The target was the BRCT domain-containing protein from Clostridium sardiniense.

Target sequence: MENNICKNIFDGKVIVFTGTMRESISKMREIAVNYGAKTPKAVSTRTNLVVVGKNPGKKLTKARELRIDVISEDEFWEKLSL

Starting antibody Fv, numbered sequentially along each chain: VH: DVQLQESGPSLVKPSQTLSLTCSVTGDSKSFLVQSWIRKFPGNRLEYMGFVLFDGNTGYNPSLKSRISITRDTSKNQYYLDLNSVTTEDTATYYCANLAEGYWGQGTLVTVSA VL: DIVLTQSPATLSVTPGNSVSLSCRASQSVDDSLHWYQQKSHESPRLLIKYTDERASGIPSRFSGSGSGTDFTLSINSVETEDFGMYFCQQRQNPIRTFGGGTKLEIK

Co-folded model of the target and the binder:
Amino acid sequence: MENNICKNIFDGKVIVFTGTMRESISKMREIAVNYGAKTPKAVSTRTNLVVVGKNPGKKLTKARELRIDVISEDEFWEKLSL
Amino acid sequence: DVQLQESGPSLVKPSQTLSLTCSVTGDSKSFLVQSWIRKFPGNRLEYMGFVLFDGNTGYNPSLKSRISITRDTSKNQYYLDLNSVTTEDTATYYCANLAEGYWGQGTLVTVSA
Amino acid sequence: DIVLTQSPATLSVTPGNSVSLSCRASQSVDDSLHWYQQKSHESPRLLIKYTDERASGIPSRFSGSGSGTDFTLSINSVETEDFGMYFCQQRQNPIRTFGGGTKLEIK
């Protein structure tokens, strides 16, 4: 990577966003993809991470049933700083 | 209210470097990713690459090491450099924020001797 | 690269009739398939994001459907302002790709 700086913070991760965020979910999905993630809408056994805002609903419930890591919107942004 | 505007030369000679500027007005703090896209004669669109708010970039492999995308946050400007151009690089060039659906008006760059 | 193949290349329609435009991906893009309209001398305009979500300000006569590799843009009761180019785009990968386009023209 001689002339390019590339961080693949989420490389290989499948991330689902749910609930009401301060930023739009479309924007958060776009950022995550640029850091290497896949961002399908549905939680599945492929899902590595669920990012939750307010009132996350059924997706949070399914994440807990599948024992998938769950983080807040603030924690998502913190990972991009690390 | 956000606006993007491309600027730079409309004519570039083969083997030269094509350099374009994207100027952003409005709420630029929401721009975490900025992209460059070009449209060839015949209506084919090509995604060229992106730069993130932290300076990280990703480039279309078809452009190999010819492309550089950079930013100046103090000026709310984003830059495209494309080295060693040929007539096949003649296209309309756009800067865009895909997540929010903002595109500049585009600038036609002709590569001709 | 994920290749998007649009069909037909040209679609002729009388205003008032409905049409469907196809986009097929070479591998799954999950729901990350987006549709743009581009009229002559204008920038692309986002119509549909993530398969079926209309962008802000887009009339309800535009709708999207599909999943995985097969996607459709539908325009119910085509209006004269709808003629132009239509492109699909995937955002599954950091390097996005576009389809070759479908030209919608008056019959």

All structures and binding outcomes here were predicted by computation, and none came from an assay.

## Step 1: light P94L

After light P94L in CDR-L3, the predicted affinity was lower than that of the starting design, which remained the baseline. The proline had rested against target Val33, whereas the leucine lay against target Asn34. A compact ring beside a nonpolar side chain was probably the better fit.

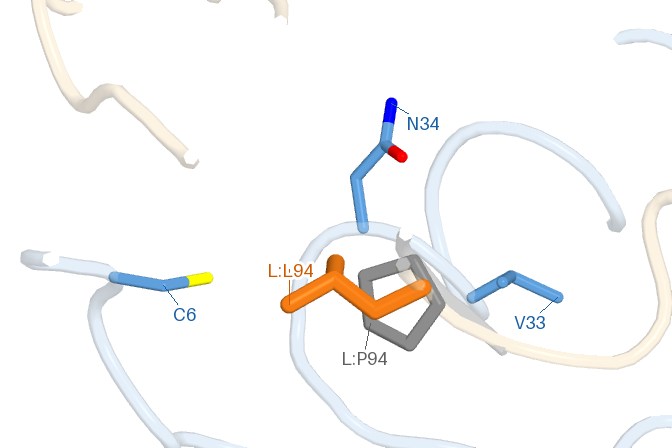
Light P94L, with the old side chain in gray, the new one in orange, and target Cys6, Val33 and Asn34 in blue. These views use one predicted model apiece and draw its polar contacts as dashes; the text follows the consensus of the predictions, so the two can differ.

## Step 2: heavy D54S

Modelled affinity after heavy D54S in CDR-H2 stood far below that of the baseline, and the mutation was dropped. The aspartate had hydrogen-bonded to target Tyr35, which the serine only grazed. Serine, shorter and uncharged, apparently could not replace a carboxylate as the tyrosine's partner.

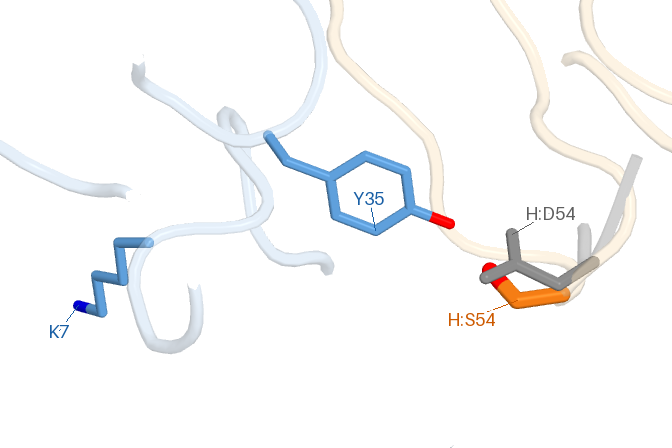
Heavy D54S with target Lys7 and Tyr35.

## Step 3: light E53K

Light E53K in CDR-L2 was a predicted regression from the baseline and was not kept. The glutamate had formed a salt bridge with target Lys41, while the lysine put a positive charge beside it, probably causing repulsion. Light Asp31 also lost its bridge to that target lysine.

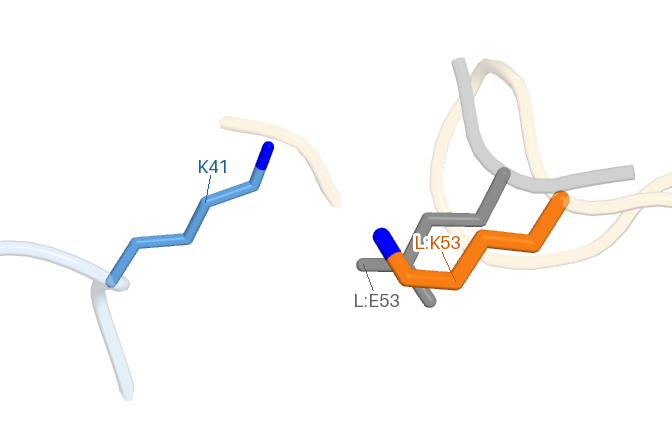
Light E53K with target Lys41.

## Step 4: light R96W

Light R96W in CDR-L3 pushed predicted binding sharply downward, so the arginine stayed. It had made a salt bridge with target Glu30 and a hydrogen bond to target Asn34. The tryptophan variant could not be placed reliably, so its contacts were unknown. Lost charge and added bulk were both plausible causes.

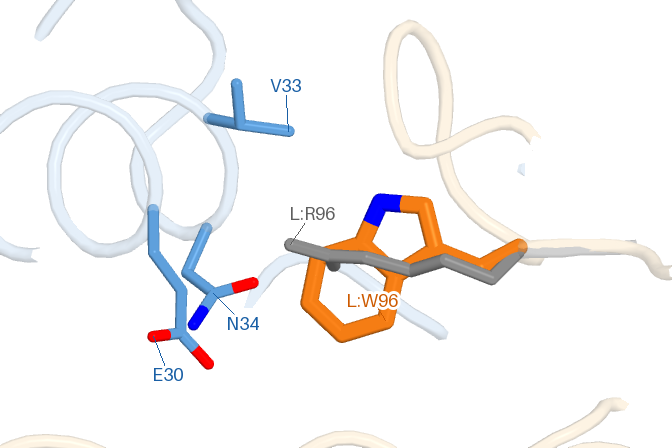
Light R96W with target Glu30, Val33 and Asn34.

## Step 5: light Y50N

Binding after light Y50N in CDR-L2 was predicted to improve, and this variant became the baseline. The tyrosine had leaned on target Ser26 and Arg29. The asparagine hydrogen-bonded to target Arg29 and lay against target Lys41, making a backbone hydrogen bond there. A small amide seemed to suit this polar patch better than a ring.

Elsewhere, heavy Phe53 gained contact with target Ile31 and Trp77, while the salt bridges from light Asp31 to target Lys41 and from light Arg91 to target Glu30 were lost.

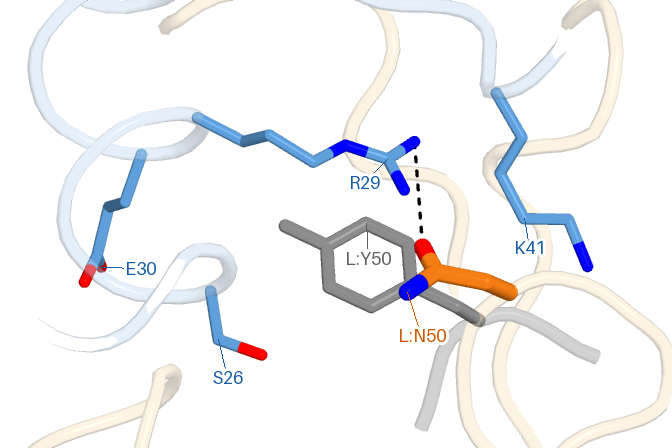
Light Y50N with target Ser26, Arg29, Glu30 and Lys41.

## Step 6: light N50L, D52E, R91K and P94A

The variant with light N50L and D52E in CDR-L2 and light R91K and P94A in CDR-L3 was predicted to bind much less strongly than the baseline, and was discarded. Light Leu50 still touched target Arg29 but lost the hydrogen bond. Light Glu52 kept the bridge to target Lys41, light Lys91 gained one to target Glu30, and light Ala94 held target Val33 but let go of Asn34. Light Gln92 also lost its backbone bond to target Lys38. Missing hydrogen bonds may have mattered, but no single mutation could be blamed.

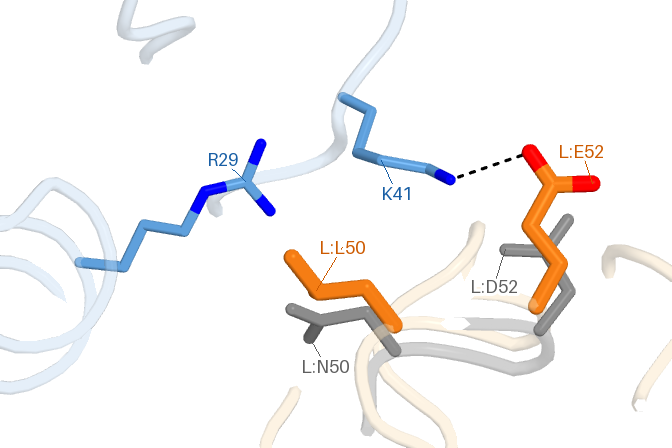
Light N50L and D52E with target Arg29 and Lys41.

## Step 7: heavy L32V and E100D, light T51A and Q92Y

After heavy L32V and E100D with light T51A and Q92Y, the computed affinity was higher, and all four entered the baseline. In CDR-H1, heavy Val32 kept target Ile31 and exchanged target Glu23 and Lys27 for the nonpolar Leu82. In CDR-H3, heavy Asp100 retained the bridge to target Lys27 but lost a hydrogen bond to target Ser24.

Light Tyr92 in CDR-L3 met target Lys38 as the glutamine had, and light position 51 in CDR-L2 made no lasting contact either way. Heavy Asp54 gained a bridge to target Lys7, and light His34 a hydrogen bond to target Glu30. The benefit may have come from a resettled interface, though no mutation was tested alone.

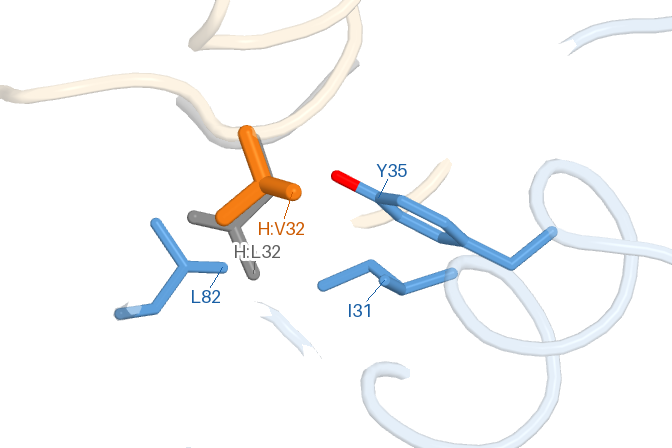
Heavy L32V with target Ile31, Tyr35 and Leu82, the old binder overlaid on the new pose.

## Step 8: light R96S

Predicted affinity after light R96S stood far below that of the baseline, which was retained. The arginine had bridged to target Glu30 and hydrogen-bonded to its backbone and to target Asn34. The serine made no stable contact. Since a large and a small replacement both fared badly, arginine's charge and reach were probably what counted.

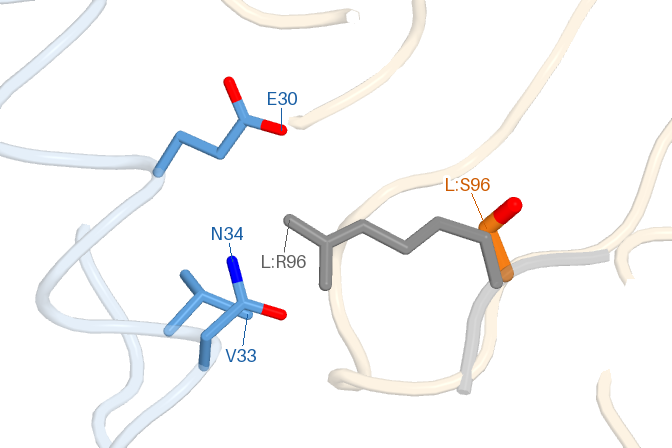
Light R96S with target Glu30, Val33 and Asn34.

## Step 9: heavy D100Y

Heavy D100Y was a large computed regression from the baseline and was rejected. The tyrosine still lay against target Lys27, but the salt bridge was gone, as was the bond from light His34 to target Glu30. Both acids seen here had paired with that lysine, suggesting that charge mattered more than contact alone.

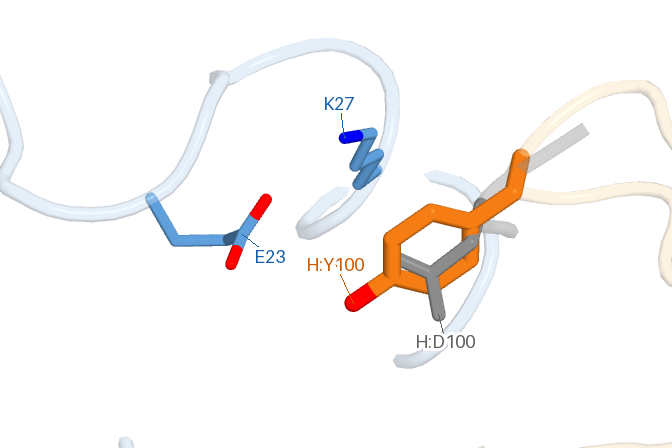
Heavy D100Y with target Glu23 and Lys27.

## Step 10: heavy L52G

Heavy L52G in CDR-H2 left predicted binding about where it was, and the baseline kept its leucine. That side chain had touched target Cys6 and Tyr35, while the glycine held no persistent contact. New interactions, including heavy Phe31 with target Trp77 and heavy Phe50 with target Ile5, may have offset the losses here and in CDR-H1.

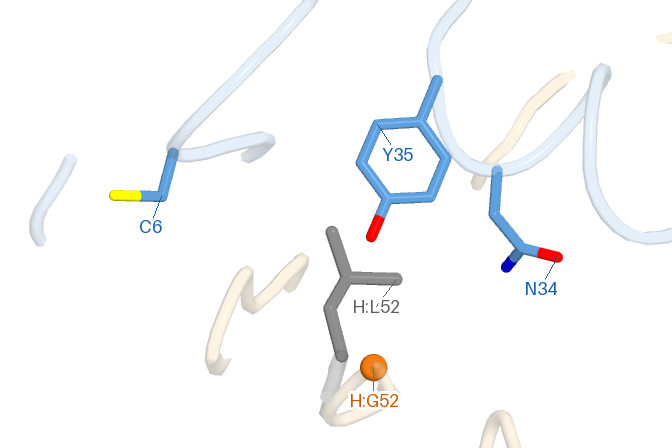
Heavy L52G with target Cys6, Asn34 and Tyr35.

## Step 11: light D31L

Modelled binding after light D31L in CDR-L1 was greatly reduced, and the baseline stood. The aspartate had bridged to both target Arg29 and Lys41, whereas the leucine merely brushed the lysine. A hydrocarbon side chain presumably left this basic patch short of a countercharge.

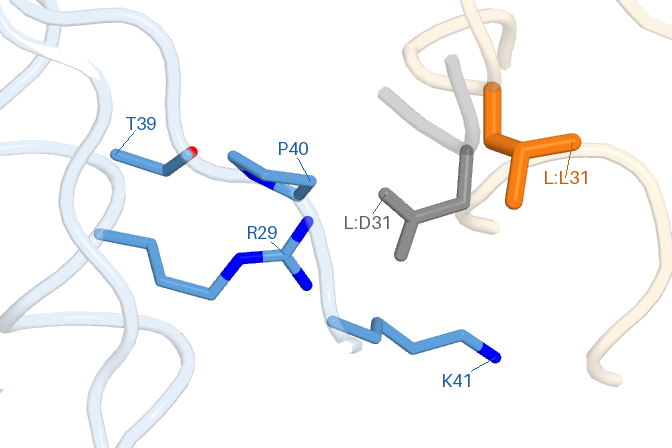
Light D31L with target Arg29, Thr39, Pro40 and Lys41.

## Step 12: heavy A99I

The heavy A99I variant, altered in CDR-H3, was predicted to bind less strongly than the baseline and was set aside. The isoleucine kept the alanine's contacts with target Glu30 and Ile31 and added Lys27. However, heavy Asp100 stopped packing against that lysine, and heavy Asp54 lost its bridge to target Lys7. The extra bulk may have disturbed the surrounding fit.

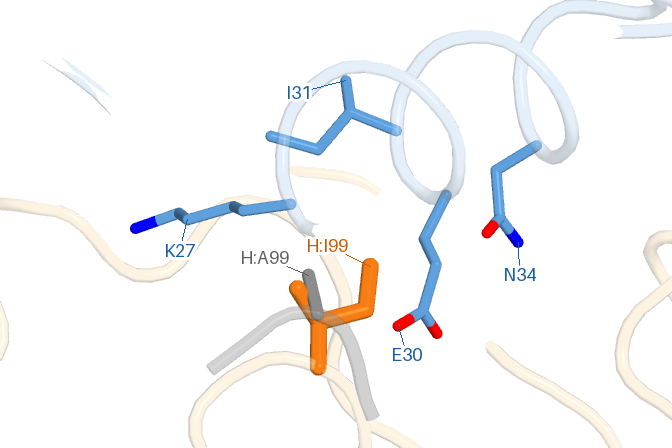
Heavy A99I with target Lys27, Glu30, Ile31 and Asn34.

## Step 13: heavy L98Y

After heavy L98Y in CDR-H3, the expected affinity was lower than the baseline's, so the leucine stayed. It had rested on target Glu30, but the tyrosine lay against target Lys27, where heavy Asp100 again lost its packing. The ring may have competed for room around the lysine.

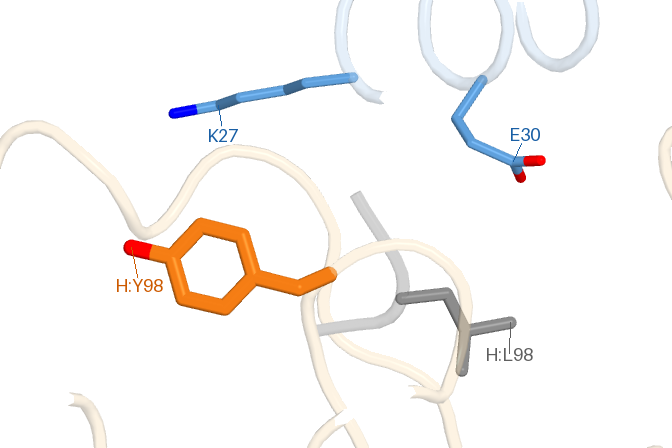
Heavy L98Y with target Lys27 and Glu30.

## Step 14: light D30Y

Computed affinity after light D30Y in CDR-L1 stood far below that of the baseline, and the mutation was dropped. Contact with target Pro40 survived, but the salt bridge to target Arg46 gave way to packing and a hydrogen bond. These were apparently a poor substitute for the charge pair.

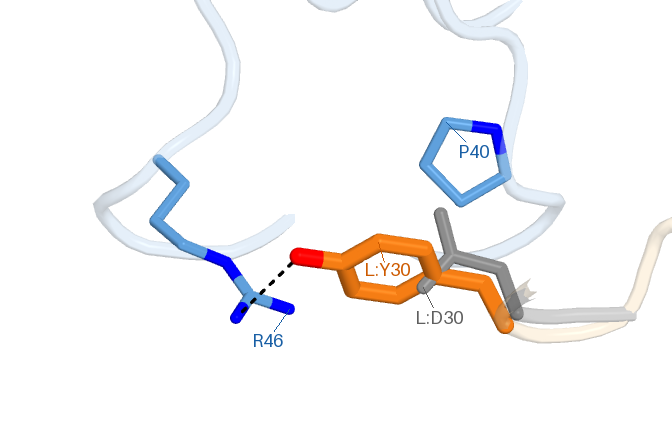
Light D30Y with target Pro40 and Arg46.

## Step 15: heavy V32I, T57S and Y59R, light S32D

Heavy V32I, T57S and Y59R with light S32D brought essentially no predicted change from the baseline and were not carried forward. Heavy Ile32 added target Trp77 to the valine's contacts, and light Asp32 in CDR-L1 gained a bridge to target Arg29. In CDR-H2, heavy Ser57 and Arg59 lost their predecessors' faint contacts near the target's N-terminus. The contacts did not clearly explain why the gains brought no benefit.

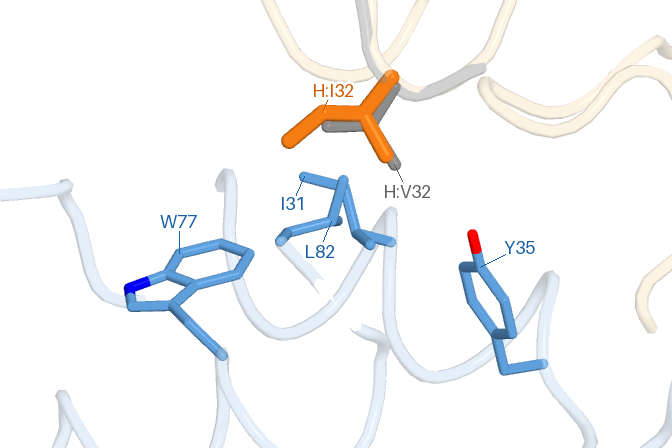
Heavy V32I with target Ile31, Tyr35, Trp77 and Leu82.

## Step 16: light R91A

Light R91A in CDR-L3 pushed predicted binding upward and joined the baseline. The arginine had bridged to target Glu30 and hydrogen-bonded to target Thr39, but it also sat near the like charge of target Arg29. The alanine only skimmed target Glu30 and Val33, while light Ser32 gained a hydrogen bond to target Arg29 and light Lys49 one to target Ser26. Relief of repulsion may have outweighed the lost bonds, particularly as light Arg96 still paired with target Glu30.

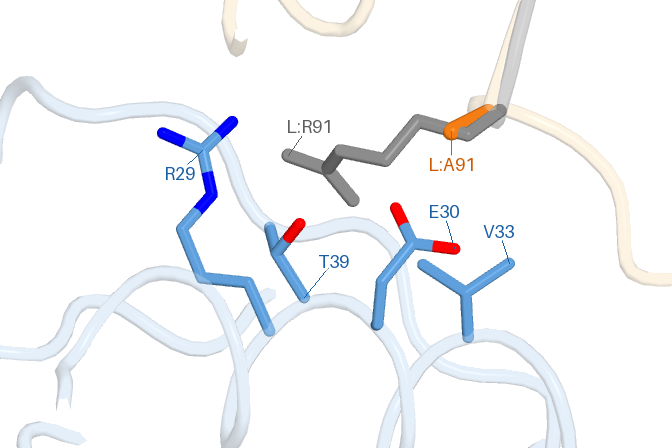
Light R91A with target Arg29, Glu30, Val33 and Thr39.

## The resulting design

The best design carried heavy L32V and E100D and light Y50N, T51A, R91A and Q92Y. It was predicted to bind far better than the start, with a confidently modelled interface.

Final sequence: VH: DVQLQESGPSLVKPSQTLSLTCSVTGDSKSFVVQSWIRKFPGNRLEYMGFVLFDGNTGYNPSLKSRISITRDTSKNQYYLDLNSVTTEDTATYYCANLADGYWGQGTLVTVSA VL: DIVLTQSPATLSVTPGNSVSLSCRASQSVDDSLHWYQQKSHESPRLLIKNADERASGIPSRFSGSGSGTDFTLSINSVETEDFGMYFCQQAYNPIRTFGGGTKLEIK

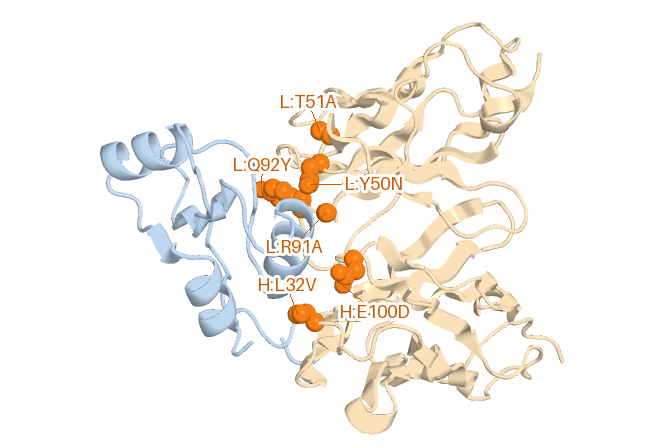
The whole final complex, with the target in pale blue, the binder in pale orange and the side chains changed from the start as orange spheres.

The predictions favored acidic side chains facing the target's basic residues: light Asp30 at target Arg46, light Asp31 at target Arg29 and Lys41, light Glu53 at target Lys41, heavy Asp100 at target Lys27, and heavy Asp54 near target Lys7 and Tyr35. They also favored a long, positive side chain, light Arg96, at target Glu30 and Asn34. Near target Arg29, a small amide was preferred to tyrosine at light position 50, and alanine to arginine at light position 91.

Nonpolar contact came from residues such as heavy Val32 against target Ile31 and Leu82, while heavy Leu52 appeared dispensable. The predictions argued against bulkier replacements for light Pro94, heavy Leu98 and heavy Ala99, against neutralizing the key charge pairs, and against placing positive charge beside target Arg29 or Lys41.